# Designing a minibinder for a UPF0033 domain-containing protein

The target is a UPF0033 domain-containing protein.

Target sequence: MDCTQLRCPMPIVKLSRELKQMTTGQTLAVEASDPAFASDVRAWVRTMGYELLEFTEGPVKKAVIRKP

Starting binder, 93 residues: SSNSDDEDLTAEEVQEAIDSMGDNNPGEPLSKVVRALIRNGLAKEFDKVVDEADKVADEQGLTDEEFEKEFAKVLRAYRGEIVEALAEKQKSS

This is the structural model for those sequences.
């Protein structure tokens, strides 16, 4: 899932939409470039109850999220 | 890990951010409001706004740009609920 052309908060919003359509145990990989994405996605998974399996820093950030 | 530079907006600041969002360019105020929702544990409020905007997007076939504007519009429609819920969360101890 490529969110590198989106600015916050839209990567968070877009991944929320996708996870609603997924089933328990499925994972979603998201790529984003916004500098606030690391902080925002970590807060979001905590608030919504999802699992953050992986996060990679860089010019393009990658998060792997699992639906519980 | 928190630090002193991680600023959470007050309910009043969130209200001002919502009021400053334009129909054509939601911009930075939108990110401030969403950040306040997710950082203060307002999962229900965030989820409701996403659901309503997504419903319109699905019905009308909105582009990413159009969806952002619709999301901001729905967020503004829930202004009272959001501000009230945030104020309540920030008063709790």
């Amino acid at each position: 899932m490529d969110c590198t052309q989106l600015r916050c908060p839209m990567p968070i919003v877009k991944l929320s939409r996708e996870l609603k359509q997924m089933t328990t145990g499925q994972t979603l990989a998201v790529e984003a470039s916004d500098p606030a994405f690391a902080s925002d996605v970590r807060a979001w998974v905590r608030t919504m109850g999802y699992e953050l399996l992986e996060f990679t820093e860089g010019p393009v950030k990658k998060a792997v999220i699992r639906k519980p | 890990s928190s630090n002193s530079d991680d600023e959470d907006l007050t309910a009043e600041e969130v209200q001002e951010a919502i009021d400053s969002m334009g129909d054509n360019n939601p911009g930075e105020p939108l990110s401030k409001v969403v950040r306040a929702l997710i950082r203060n544990g307002l999962a229900k409020e965030f989820d409701k706004v996403v659901d309503e905007a997504d419903k319109v997007a699905d019905e009308q076939g909105l582009t990413d740009e159009e969806f952002e504007k619709e999301f901001a519009k729905v967020l503004r429609a829930y202004r009272g609920e959001i501000v009230e819920a945030l104020a309540e969360k920030q008063k709790s101890s």

Every structure and outcome here is a model's prediction, and none has been tested by experiment.

## 1. Are the binder mutations Ser31→Arg, Val50→Phe and Phe67→Asp harmful or helpful?

Harmful, the prediction says, so the starting design remains the incumbent, the best so far. Arg31 packs against target Cys8, but Phe50 loses valine's contacts with target Ser16, Arg17 and Lys20. Asp67 gains a salt bridge to target Lys14 while giving up target Val13 and Arg17. The lost packing probably outweighs the new charge pair.

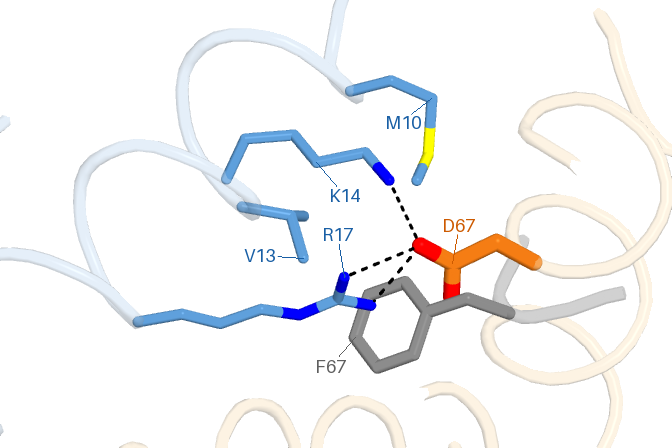
Phe67→Asp beside target Met10, Val13, Lys14 and Arg17, with the old side chain gray, the new one orange and target residues blue. The close-ups each come from a single predicted structure, whose polar contacts are dashed; some don't hold up in repeat predictions, and the text doesn't count them.

## 2. Does the binder attach better after Ile38→Tyr, Ala43→Ile and Phe67→Tyr?

No, it is predicted to attach about as before, and the incumbent stays. Tyr38 adds a hydrogen bond to target Asp40 and packing on target Thr47, while Ile43 and Tyr67 keep their predecessors' partners. Packing lost along the binder's third helix may offset the gains.

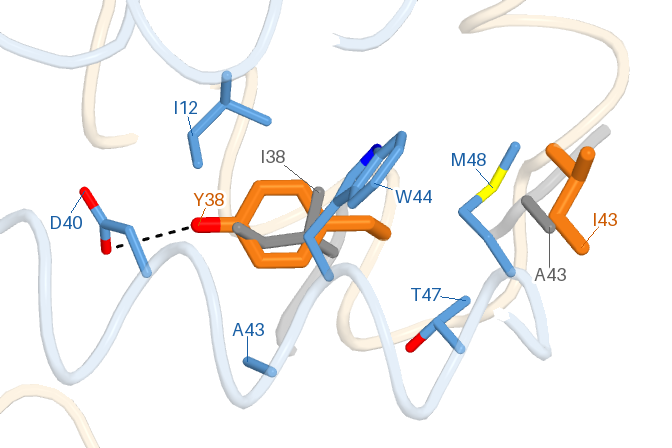
Ile38→Tyr and Ala43→Ile near target Asp40, Trp44, Thr47 and Met48.

## 3. Do Asn25→Asp, Phe46→Lys and Asp54→Trp reduce affinity?

Yes, they reduce predicted affinity and are dropped. Asp25 gains a salt bridge to target Arg7, while Trp54 loses the one to target Arg17. Lys46 hydrogen-bonds to target Ser16 but abandons the ring's packing on target Val13, Ser16 and Trp44. A charge probably suits this largely nonpolar patch poorly.

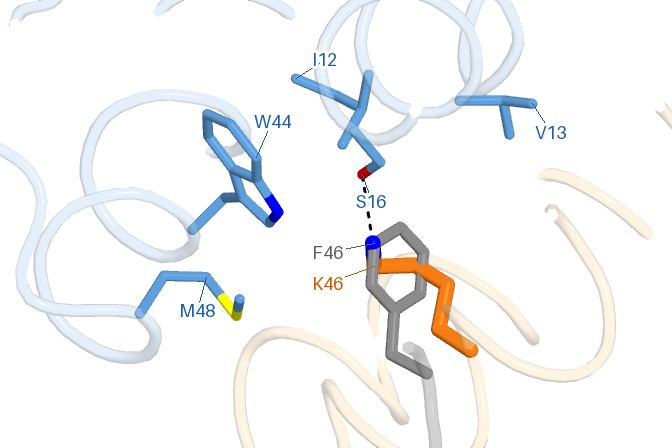
Phe46→Lys among target Ile12, Val13, Ser16, Trp44 and Met48.

## 4. Do Phe46→Asp, Phe67→Leu and Phe71→Leu favor or disfavor binding?

They disfavor predicted binding and are discarded. The model cannot place the binder reliably, so there are no new contacts to read. All three original rings touch target Val13. Charge at binder position 46 is again a suspect, though the leucines cannot be judged separately.

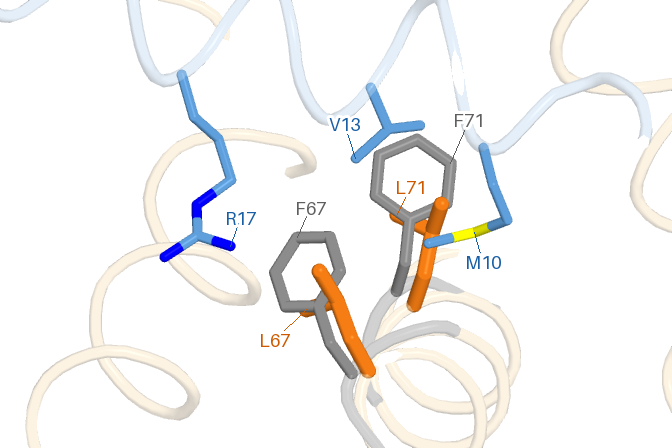
Phe67→Leu and Phe71→Leu with target Met10, Val13 and Arg17.

## 5. Are Arg35→Ile, Ala43→Val and Asp51→Thr harmful or helpful?

Neither, by the model's estimate, so the incumbent stands. Ile35 replaces a salt bridge to target Asp40 with packing, and Thr51 replaces one to target Lys20 with a hydrogen bond. Val43 keeps target Met48 but loses target Thr47. These two salt bridges appear replaceable.

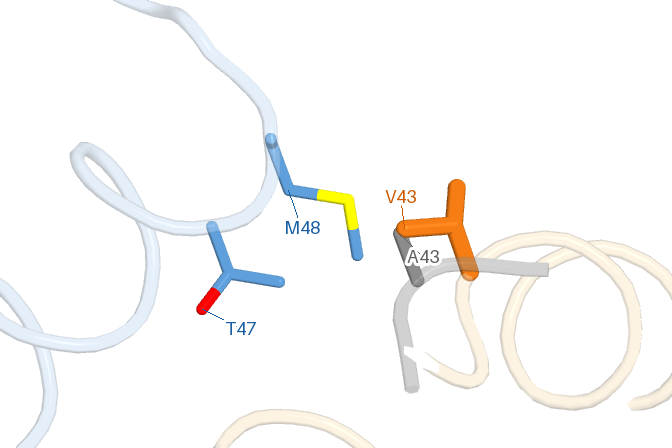
Ala43→Val beside target Thr47 and Met48.

## 6. Does the binder attach better after Ser31→Ala, Phe46→Lys and Asp54→Lys?

No, it is expected to attach less well, and none is kept. No trustworthy binding arrangement emerges. Lys46 again removes an aromatic ring, and Lys54 puts a positive charge where aspartate pairs with target Arg17. Either could plausibly unsettle the interface.

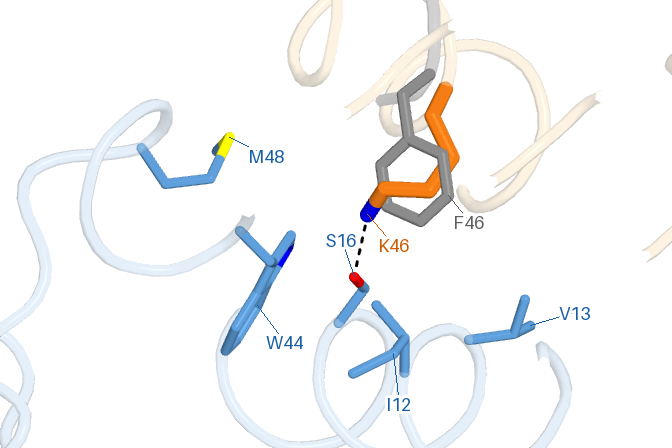
Phe46→Lys with target Val13, Ser16 and Trp44.

## 7. Do Val50→Glu, Asp54→Glu and Ala57→Tyr reduce affinity?

No, computed affinity stays about the same, and so does the incumbent. Glu50 hydrogen-bonds to target Ser16 and forms a salt bridge with target Lys20, suggesting that this spot accepts an acid. Glu54 leaves target Arg17 for target Gln21, while Tyr57 packs against that arginine. The exchanges seem to balance.

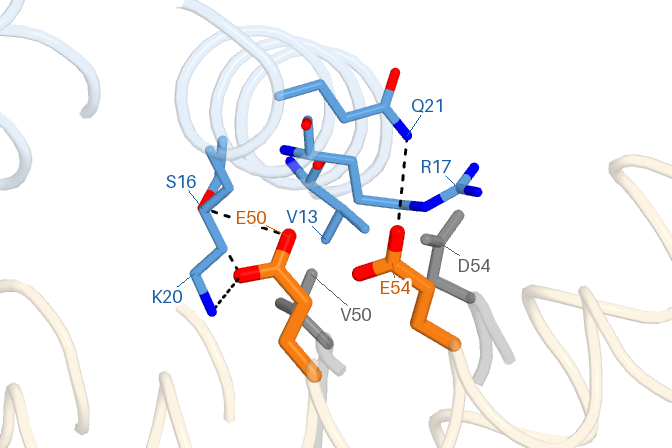
Val50→Glu and Asp54→Glu near target Ser16, Arg17, Lys20 and Gln21.

## 8. Do Gly27→Glu, Ile38→Thr and Phe67→Ile favor or disfavor binding?

They disfavor it in the model and are set aside. Glu27 reaches target Arg7, but the smaller, more polar Thr38 loses target Asp40, and Ile67 loses target Met10 and Val13. Thinner packing at both sites may be responsible.

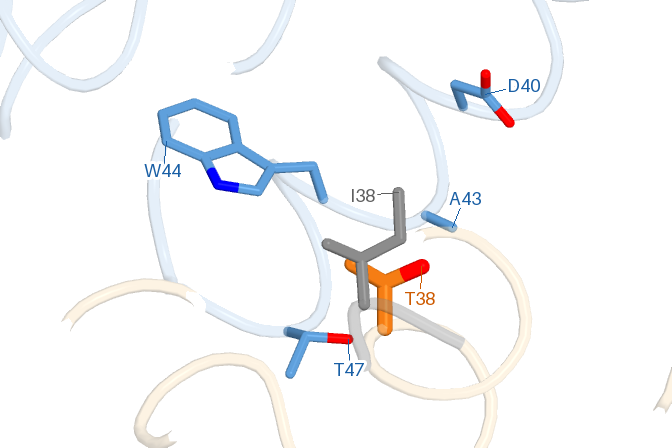
Ile38→Thr beside target Asp40, Ala43, Trp44 and Thr47.

## 9. Are Ile38→Asn, Leu42→Thr and Val50→Leu harmful or helpful?

Harmful, according to the prediction, so the incumbent remains. Asn38 keeps the backbone hydrogen bond to target Thr47 but packs only on target Trp44, losing target Asp40 and Ala43. Thr42 gives up a marginal contact, and Leu50 keeps valine's partners. A short amide probably covers this surface less well than isoleucine.

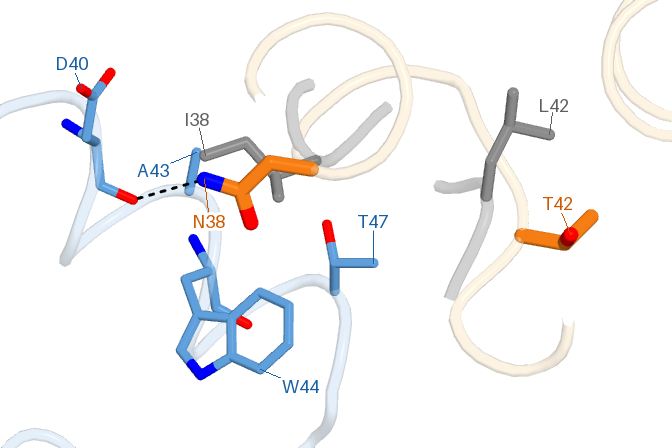
Ile38→Asn and Leu42→Thr near target Asp40, Ala43, Trp44 and Thr47.

## 10. Does the binder attach better after Asp54→Ser, Phe67→Ile and Glu68→Leu?

No, modelled attachment is about as before, and the mutations are not retained. Ser54 hydrogen-bonds to target Arg17, whose salt bridge passes to binder Asp58. Ile67 touches only target Met10, losing target Val13 and Arg17, but Leu68 adds packing on target Pro9, perhaps compensating.

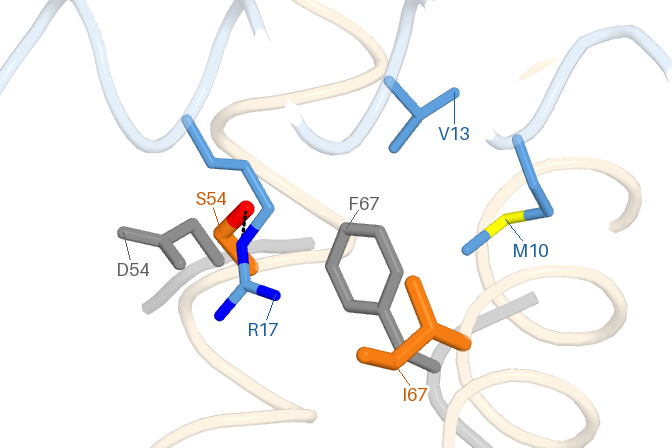
Phe67→Ile and Asp54→Ser with target Met10, Val13 and Arg17.

## 11. Do Phe46→Tyr, Asp54→Ser and Lys91→Ala reduce affinity?

No, they raise predicted affinity, and this design becomes the incumbent. Tyr46 keeps a ring against target Trp44, trades target Val13 for target Met48, and hydrogen-bonds to target Ser16. Ser54 and binder Asp58 again share target Arg17, while Ala91 has no lasting target contact. Tyrosine's combination of ring and hydroxyl is a plausible explanation, though it is not tested alone.

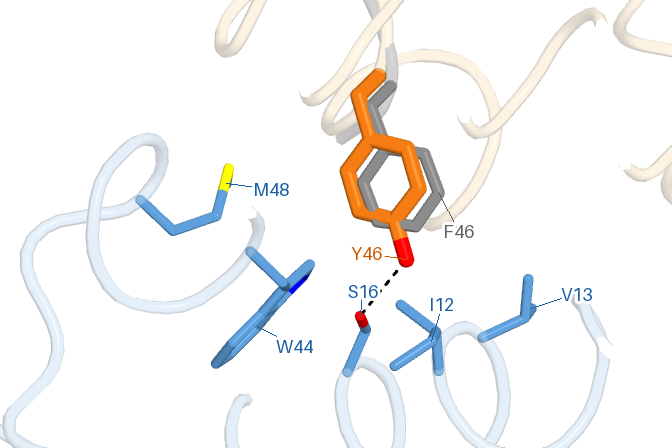
Phe46→Tyr among target Ile12, Val13, Ser16, Trp44 and Met48.

## 12. Do Ile38→Leu, Phe67→Leu and Tyr78→Asn favor or disfavor binding?

They favor predicted binding, and all three join the incumbent. Leu38 preserves packing on target Ala43 and Trp44 and the backbone bond to target Thr47. Leu67 keeps target Met10 and Arg17 but loses target Val13, and Asn78 lies outside the interface. Binder Ala43 regains target Thr47, but the contacts do not clearly explain the improvement.

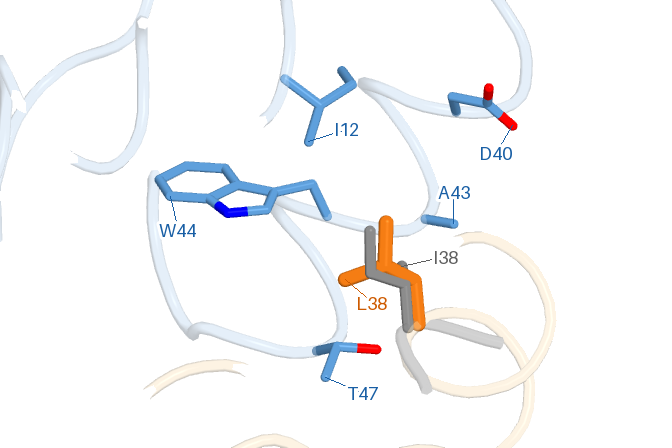
Ile38→Leu near target Ala43, Trp44 and Thr47.

## 13. Are Leu38→Phe, Ala57→Val and Glu68→Lys harmful or helpful?

Harmful, as computed, so they are rejected. Phe38 reaches target Ile12 too, but binder Arg39 loses its hydrogen bond to target Ser39. Val57 still only grazes target Arg17, and Lys68 still packs on target Met10. The larger ring may shift its helix, or the lysine may be repelled by nearby basic target residues.

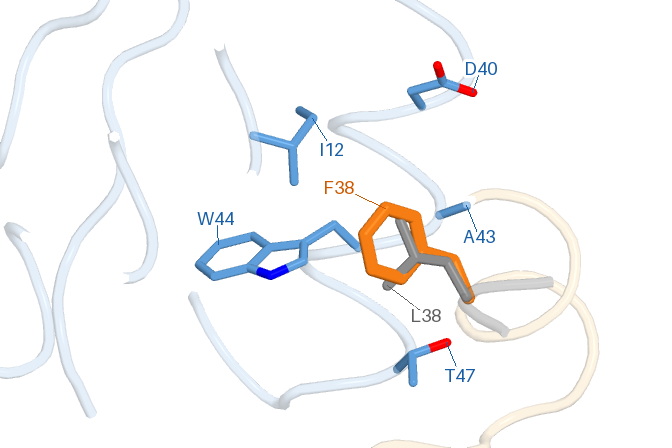
Leu38→Phe with target Ile12, Ala43, Trp44 and Thr47.

## 14. Does the binder attach better after Glu12→Ala, Glu16→Arg and Lys44→Ser?

No, the model has it attaching about as before, and the incumbent holds. None of these binder positions touches the target consistently, before or after, which fits the unchanged outcome.

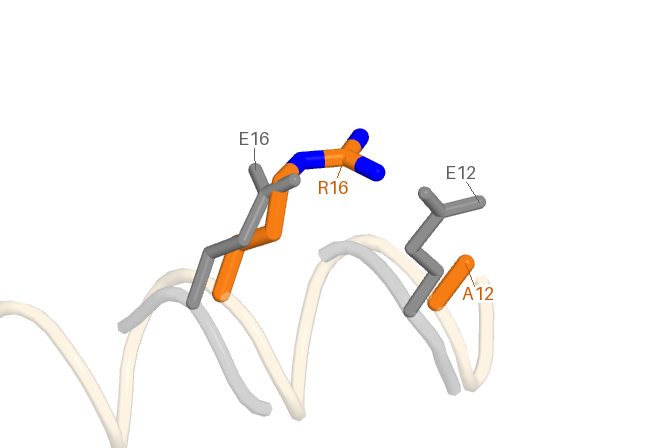
Glu12→Ala and Glu16→Arg, with no target residue near enough to draw.

## 15. Do Lys69→Arg, Phe71→Leu and Ser92→Ala reduce affinity?

No, they raise computed affinity and are carried forward. Leu71 keeps target Val13 and adds target Met10, perhaps because a flexible aliphatic side chain fits them better than a flat ring. Arg69 and Ala92 make no steady target contact, but could contribute through the binder's fourth helix.

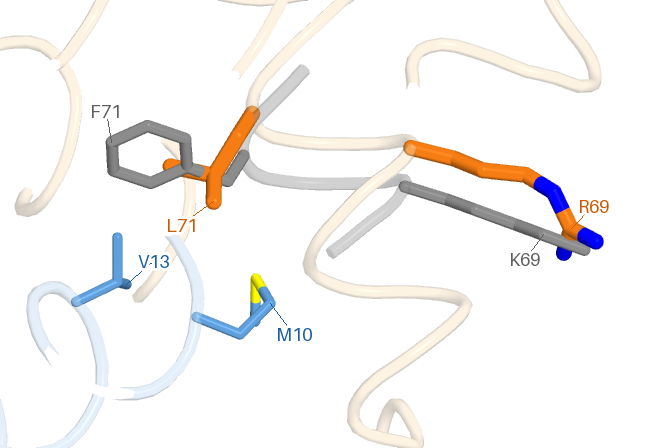
Phe71→Leu and Lys69→Arg with target Met10 and Val13.

## 16. Do Asp6→Pro, Ser31→Ala and Asp47→Glu favor or disfavor binding?

They favor modelled binding and give a new incumbent. Glu47 packs against target Met48, which aspartate only brushes, so its extra methylene may help. Ala31, like serine, skims target Cys8 and Pro9, and Pro6 sits in a loop outside the interface.

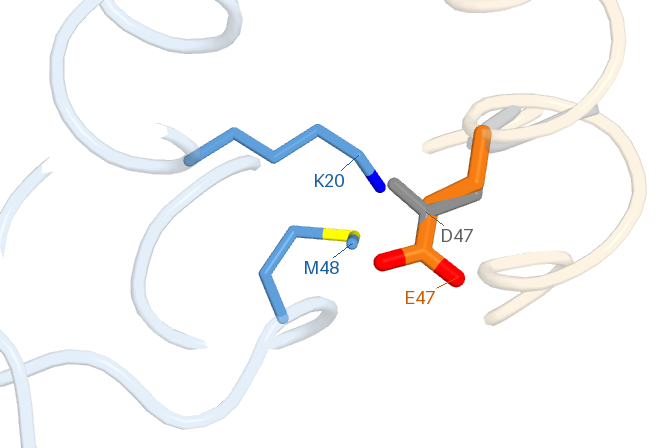
Asp47→Glu near target Lys20 and Met48.

## 17. Are Leu38→Pro, Ala43→Val and Leu71→Phe harmful or helpful?

Very harmful, the model predicts, and all are discarded. Pro38 loses target Ala43 and the backbone hydrogen bond to target Thr47, probably by distorting the binder's second helix. Val43 keeps target Met48, while Phe71 loses target Met10. Binder Tyr46 also loses a hydrogen bond to the backbone of target Ile12.

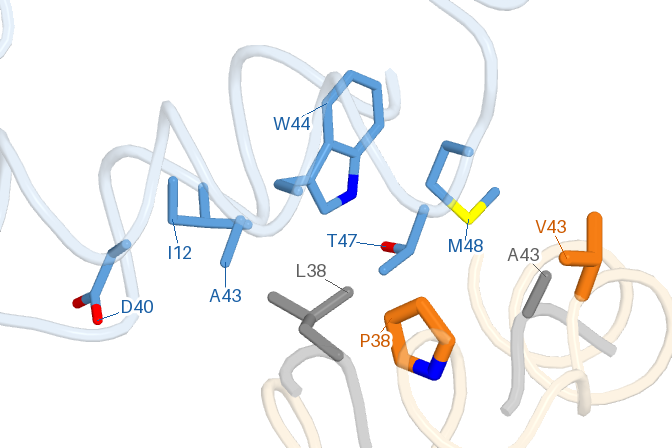
Leu38→Pro and Ala43→Val near target Ala43, Trp44, Thr47 and Met48.

## 18. Does the binder attach better after Ser2→Asn, Gln15→Arg and Leu86→Ile?

Yes, it is predicted to attach better, and all three are kept. None makes a steady target contact. Binder Ala43 picks up packing on target Thr47, but the contacts leave the cause unclear.

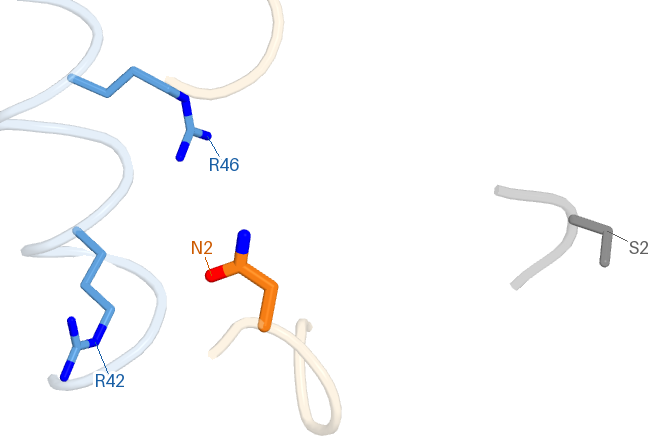
Ser2→Asn near target Arg42 and Arg46, with the old binder laid onto the new pose.

## What does this target want from a binder?

The best design overall is design 18, which combines the mutations from designs 11, 12, 15, 16 and 18. It has a confidently modelled interface and is predicted to bind far better than the start.

Final sequence: SNNSDPEDLTAEEVREAIDSMGDNNPGEPLAKVVRALLRNGLAKEYEKVVDEASKVADEQGLTDEELERELAKVLRANRGEIVEAIAEKQAAS

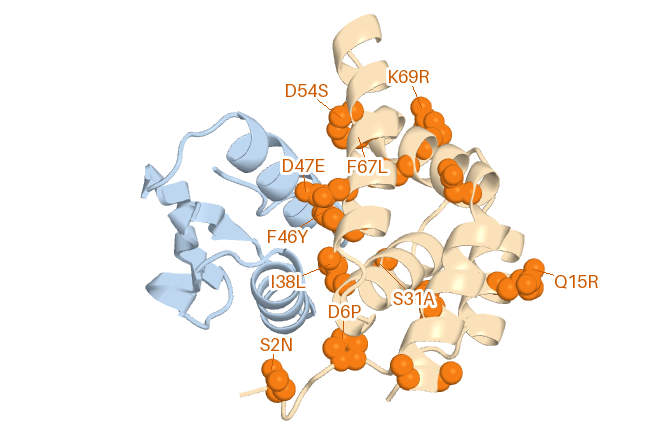
The final complex, target pale blue and binder pale orange, with side chains that differ from the start as orange spheres.

Because mutations come in groups, individual preferences are inferences. The predictions favor an aromatic ring at binder position 46, especially tyrosine, which packs on target Trp44 and Met48 and hydrogen-bonds to target Ser16 and the Ile12 backbone. At position 38 they favor a medium aliphatic side chain such as leucine, with its backbone bond to target Thr47 intact, although tyrosine seems tolerated. Leucines at 67 and 71 suit the surface around target Met10, Val13 and Arg17. Binder Leu30 and Val34 cover target Pro9, while binder Ala43 and Glu47 meet target Met48.

Around this core, the favored design pairs opposite charges: binder Arg35 with target Asp40, and binder Asp51, Asp58, Asp64 and Glu68 with target Lys20, Arg17, Lys14 and Arg7, respectively. A small hydrogen-bonding serine suffices at binder position 54.

The predictions argue against a charge at binder position 46, against proline or small polar residues at 38, and against trading core packing for a new salt bridge.